Scientist: The target is Multiprotein-bridging factor 1, and the site is a patch of helices with a short connecting loop. The binder is a nanobody, numbered sequentially along its chain.

Target sequence: MATDGKAVQKIFGEVLRAVRTEREISQQDLALEADLDRTYISMLERGLRQPTLSTLIALADAMGIDAASLVQETTDRLRT

Starting binder: EVQLVESGGGVVQPGGSLRLSCAASGFRFQFYYMSWVRQAPGKGPEWVSSISGFGGTTLYADSVKGRFTISRDNSKNTLYLQMNSLRPEDTALYYCARDLQRRGRRYPDVSSQGTLVTVSS

Colleague: Every structure and outcome here is a computed prediction, not a measurement.

Scientist: True or false: G53L, in the binder's CDR2 loop, weakens predicted binding.

Colleague: True, so the start remains the running best. G53 grazes target D66 and S69, and the leucine mutant has no reliable pose, perhaps for lack of room.

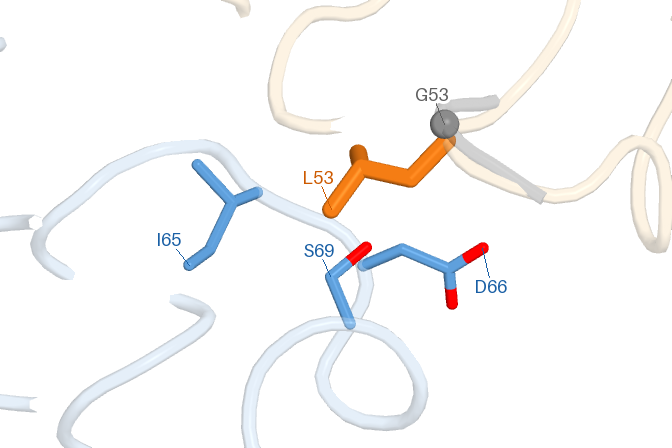
G53L laid onto the earlier pose, with the old residue gray, the new orange, and target I65, D66 and S69 blue. Each close-up shows one of several predicted models, with close polar atoms joined by dashes; the text follows the consensus of the predictions, so the two can differ.

Scientist: Classify Y33W, in CDR1: affinity-enhancing, affinity-reducing or neutral?

Colleague: Neutral in the prediction, and not kept. Either ring only brushes target G64, I65 and D66, though binder F31 loses its backbone hydrogen bond to target R23.

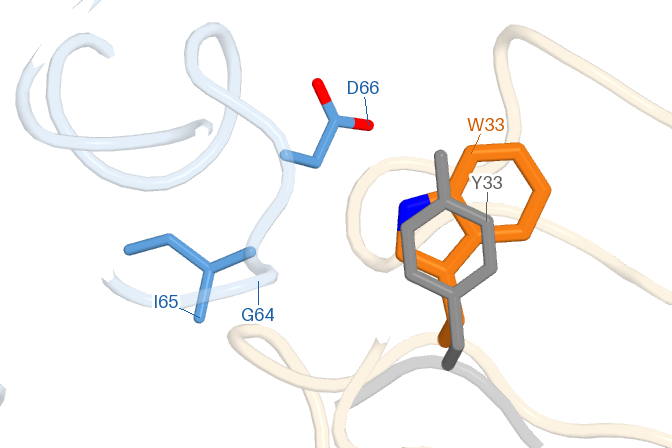
Y33W beside target G64, I65 and D66.

Scientist: Is the neighboring Y32H mutant a weaker or stronger partner?

Colleague: Weaker, as modelled, so tyrosine stays. Y32 rests against target R23, while histidine leaves the pose uncertain. The larger ring may support that arginine better.

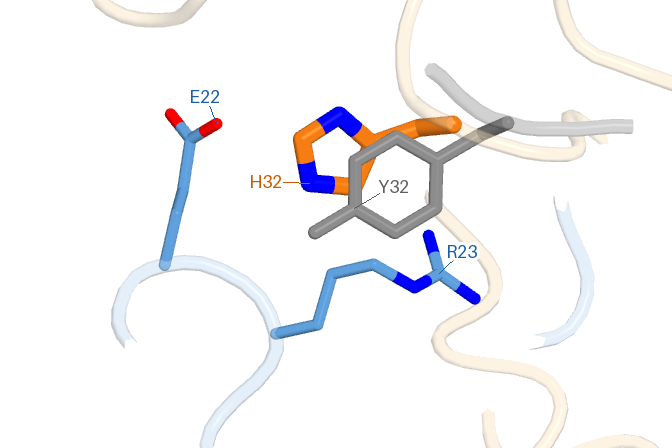
Y32H near target E22 and R23.

Scientist: True or false: G53Q with L100F, in CDR3, weakens predicted binding.

Colleague: True, and neither is kept. Binder L100 has a backbone hydrogen bond to target R23, but the mutant cannot be placed reliably. Either mutation could be responsible.

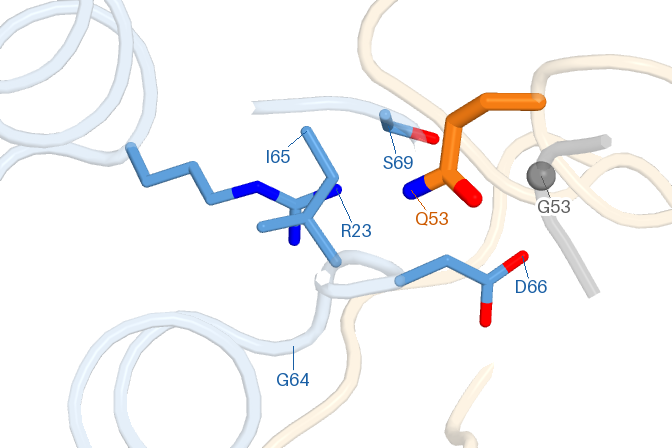
G53Q with target R23, D66 and S69.

Scientist: How would you classify S52N with F54Y, both in CDR2?

Colleague: Strongly affinity-enhancing in the prediction, and the new running best. N52 retains serine's hydrogen bond and packing with target D66. Y54 lies against target A68, giving up F54's contacts with target D66 and Q72. Three hydrogen bonds disappear elsewhere, but binder F31 gains packing on target V15 and a backbone pairing with D66, and binder Y32 bonds to target E22. Better seating of CDR1 may explain the gain, though neither mutation is isolated.

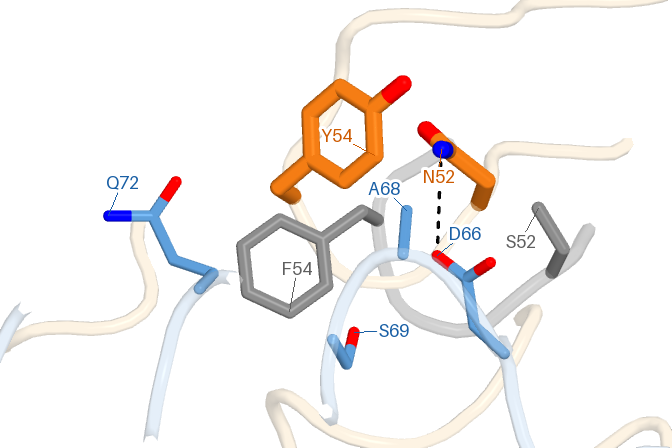
S52N and F54Y with target D66, A68, S69 and Q72.

Scientist: Does R102H, in CDR3, make a weaker or stronger partner?

Colleague: Apparently neither, by prediction, so arginine stays. Histidine replaces a salt bridge to target E33 with a hydrogen bond. Binder Q101 gains a backbone bond to target G64, while binder R103 loses its salt bridge to target D61. These changes may cancel.

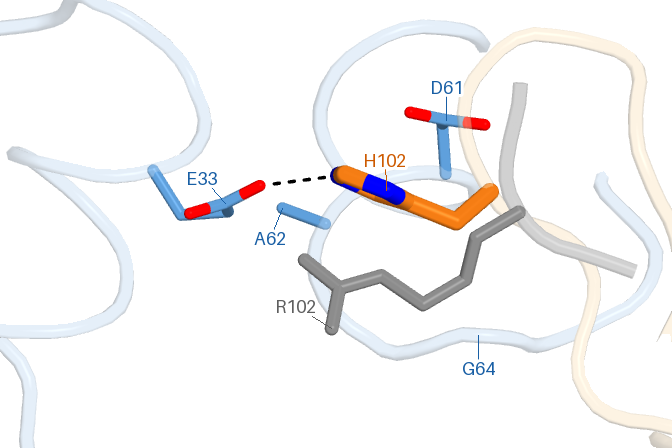
R102H near target E33, D61 and G64.

Scientist: True or false: F31W with Y54F strengthens predicted binding.

Colleague: False, it comes out far weaker, and both are dropped. Binder F31 nestles among target V15, V19, I65 and L70. Tryptophan loses V15, L70 and the backbone pairing with target D66, and the pose shifts. F54 trades packing on target A68 for a backbone bond to D66. Tryptophan may be too bulky for this hydrophobic pocket, but both mutations could contribute.

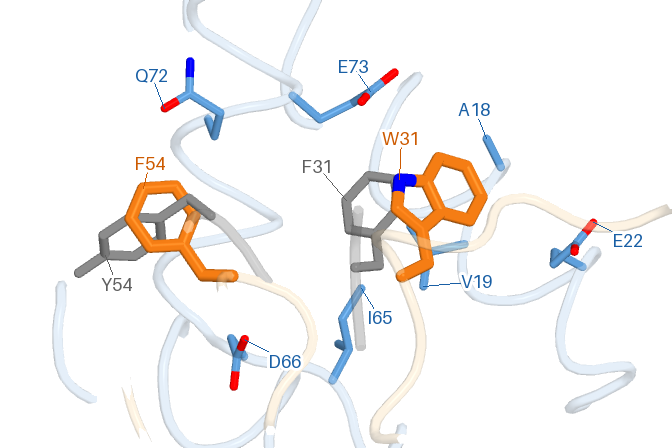
F31W and Y54F with target V19, E22, I65, D66 and E73.

Scientist: Which class does R28L, in CDR1, fall into?

Colleague: Affinity-enhancing, as computed, and it becomes the running best. Leucine gives up the salt bridge to target E22 but keeps the backbone bond and packing there, and reaches target V19. That nonpolar contact may outweigh an exposed charge pair. Binder Q101 also gains its backbone bond to target G64.

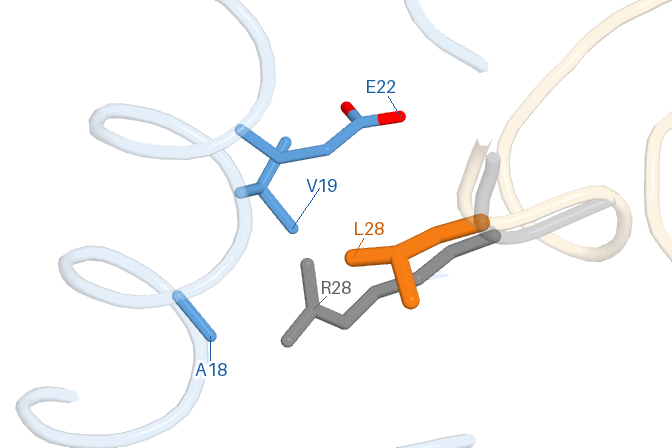
R28L beside target A18, V19 and E22.

Scientist: Is L28D with D109S, late in CDR3, a weaker or stronger partner?

Colleague: Weaker, the prediction suggests, so neither stays. D28 loses target V19 and brings a negative charge near target E22, probably causing repulsion. S109 loses a faint contact with target R23, and its effect cannot be separated.

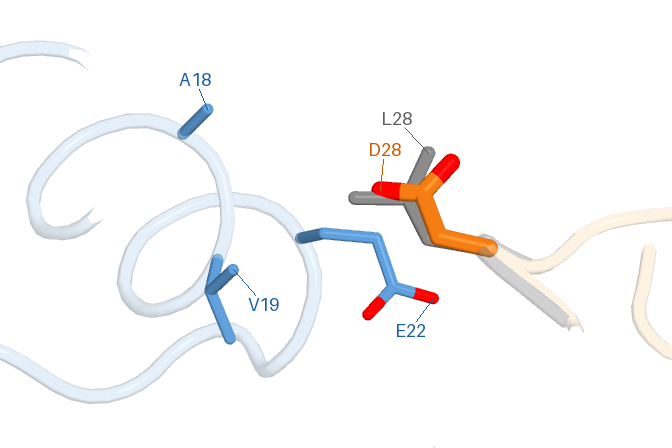
L28D beside target A18, V19 and E22.

Scientist: True or false: N52I with R102Y weakens predicted binding.

Colleague: True, greatly, and the running best stands. Isoleucine's side chain cannot hydrogen-bond and hardly reaches target D66. Y102 gains a hydrogen bond to target R23 but forfeits the salt bridge to target E33. Either polar loss could matter.

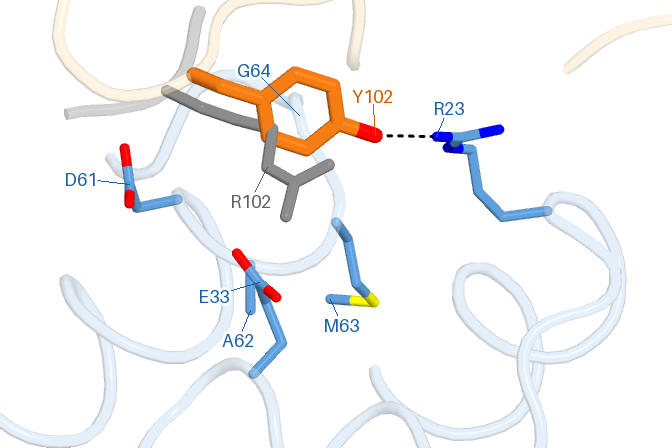
R102Y with target R23, E33, A62, M63 and G64.

Scientist: Classify F31P with L100H.

Colleague: Sharply affinity-reducing in the prediction, so both are discarded. The mutant has no dependable pose. Proline removes the pocket-filling ring and a backbone NH, while histidine replaces a leucine lying against target R23 and G64. Both are plausible costs.

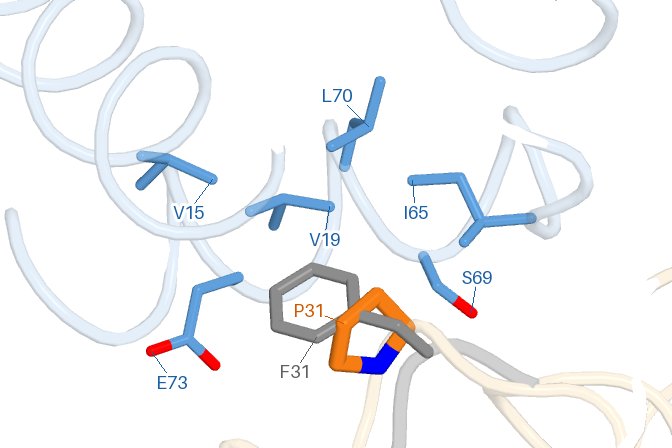
F31P with target V15, V19, I65 and L70.

Scientist: Is R102H with R103G a weaker or stronger partner?

Colleague: Stronger, as modelled, and it is the new running best. Both salt bridges to target E33 go, but H102 hydrogen-bonds to the backbone of target D61 and still touches G64. G103 keeps its position's backbone bond to D61. Since R102H alone is neutral in an earlier background, glycine may help the loop settle, though it is not tested alone.

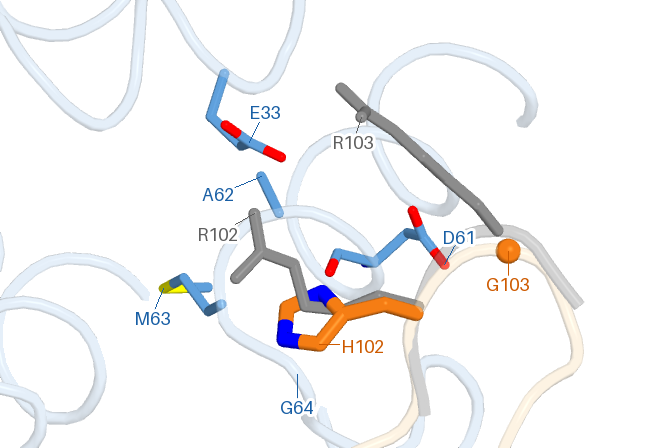
R102H and R103G near target E33, D61 and G64.

Scientist: True or false: L100Y with H102W strengthens predicted binding.

Colleague: False, it falls steeply, and neither is carried forward. Y100 keeps leucine's packing on target R23 and G64, whereas W102 finds no lasting contact. That points toward losing histidine's bond to target D61, without clearing tyrosine.

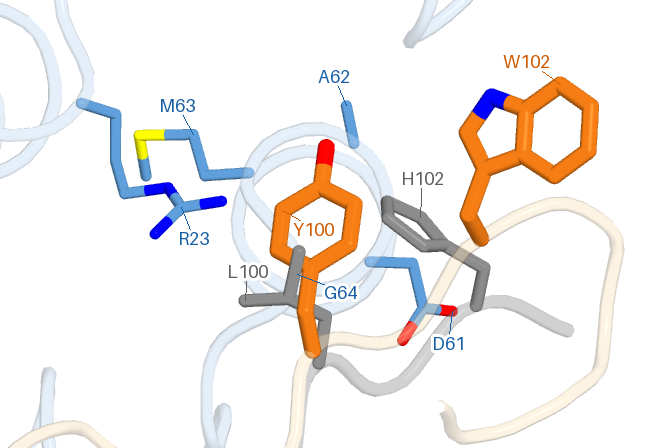
L100Y and H102W with target R23, D61 and G64.

Scientist: How do you classify G53Y?

Colleague: Strongly affinity-reducing, as computed, so glycine stays. In the running best its backbone bonds to target D66, and tyrosine yields no trustworthy pose. As with leucine and glutamine, a side chain may obstruct this close approach.

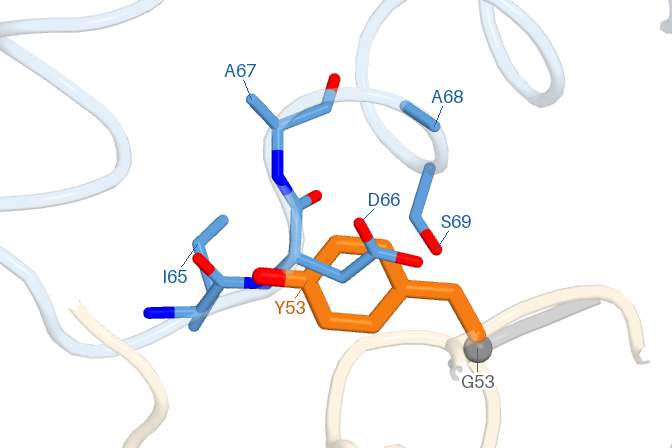
G53Y laid onto the earlier pose, near target D66, A67, A68 and S69.

Scientist: Does H102N give a weaker or stronger partner?

Colleague: Weaker, by prediction, and histidine remains. Asparagine only skims target E33 and D61, losing the hydrogen bond and the packing on target G64. Polarity alone seems insufficient.

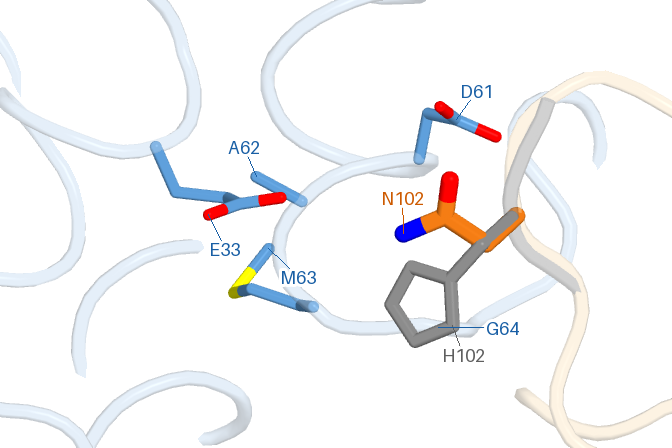
H102N near target E33, D61 and G64.

Scientist: True or false: L28R with Q101I weakens predicted binding.

Colleague: True, so both are set aside. R28 regains the salt bridge to target E22 but loses V19, while I101 preserves the backbone pairing with target G64. Binder Y32 and H102 also lose some packing. This fits the earlier preference for L28, though isoleucine may contribute.

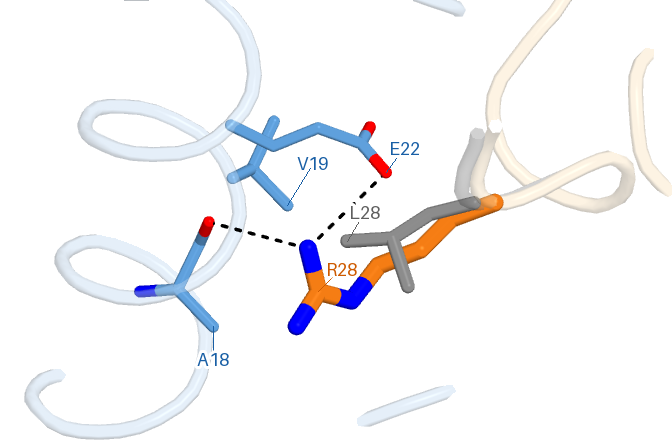
L28R beside target A18, V19 and E22.

Scientist: Classify Q30R, in CDR1, with Y54S.

Colleague: Affinity-reducing in the prediction, and not kept. R30 adds salt bridges to target E73 and D76. However, Y54 in the running best lies against target S69 and Q72 and hydrogen-bonds to E73, and serine loses all of that. The loss may outweigh the new charge pairs.

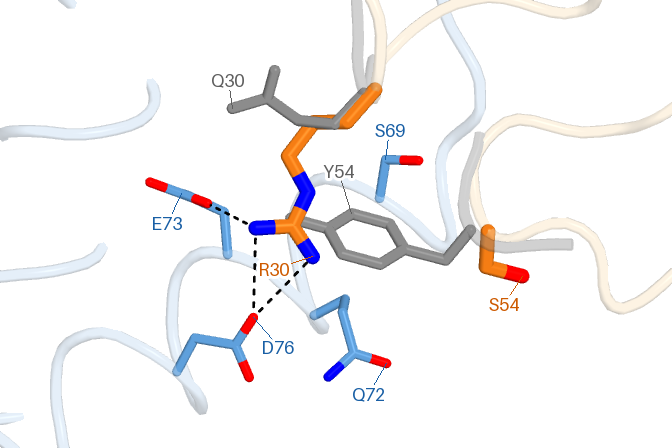
Q30R and Y54S with target S69, Q72, E73 and D76.

Scientist: Which design is best overall?

Colleague: The one carrying R28L, S52N, F54Y, R102H and R103G. Its predicted binding is far better than the start's, and its interface is modelled with confidence.

Final binder: EVQLVESGGGVVQPGGSLRLSCAASGFLFQFYYMSWVRQAPGKGPEWVSSINGYGGTTLYADSVKGRFTISRDNSKNTLYLQMNSLRPEDTALYYCARDLQHGGRRYPDVSSQGTLVTVSS

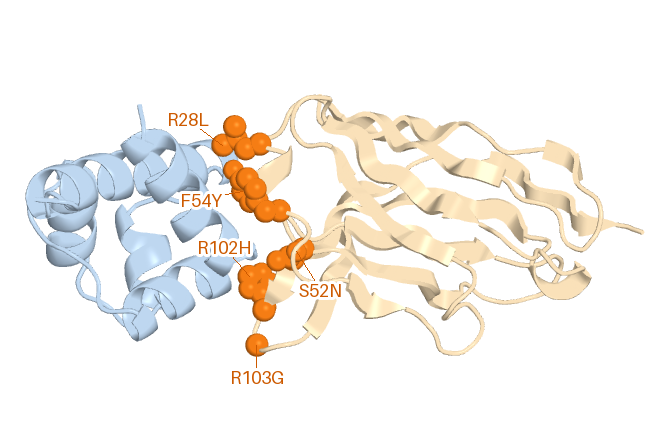
The final complex, with the target pale blue, the binder pale orange, and side chains that differ from the start as orange spheres.

Scientist: So what does this target want from a binder?

Colleague: In CDR1, the predictions favor phenylalanine at 31 in the target's pocket of V15, V19, I65 and L70, flanked by leucine at 28 against target V19 and tyrosine at 32 against target E22 and R23. In CDR2, they favor a hydrogen-bonding asparagine at 52 and glycine at 53 beside target D66, with tyrosine at 54 along the adjoining helix. In CDR3, they favor keeping leucine at 100 and pairing histidine at 102 with glycine at 103, close to target D61 and G64.

They disfavor bulk at binder position 53, histidine at 32 and asparagine at 102. With less certainty, because the mutations come in pairs, they disfavor replacing F31, an acid at 28, isoleucine at 52, serine at 54 and large aromatics at 102. Overall, they appear to favor snug packing and backbone hydrogen bonds over extra salt bridges.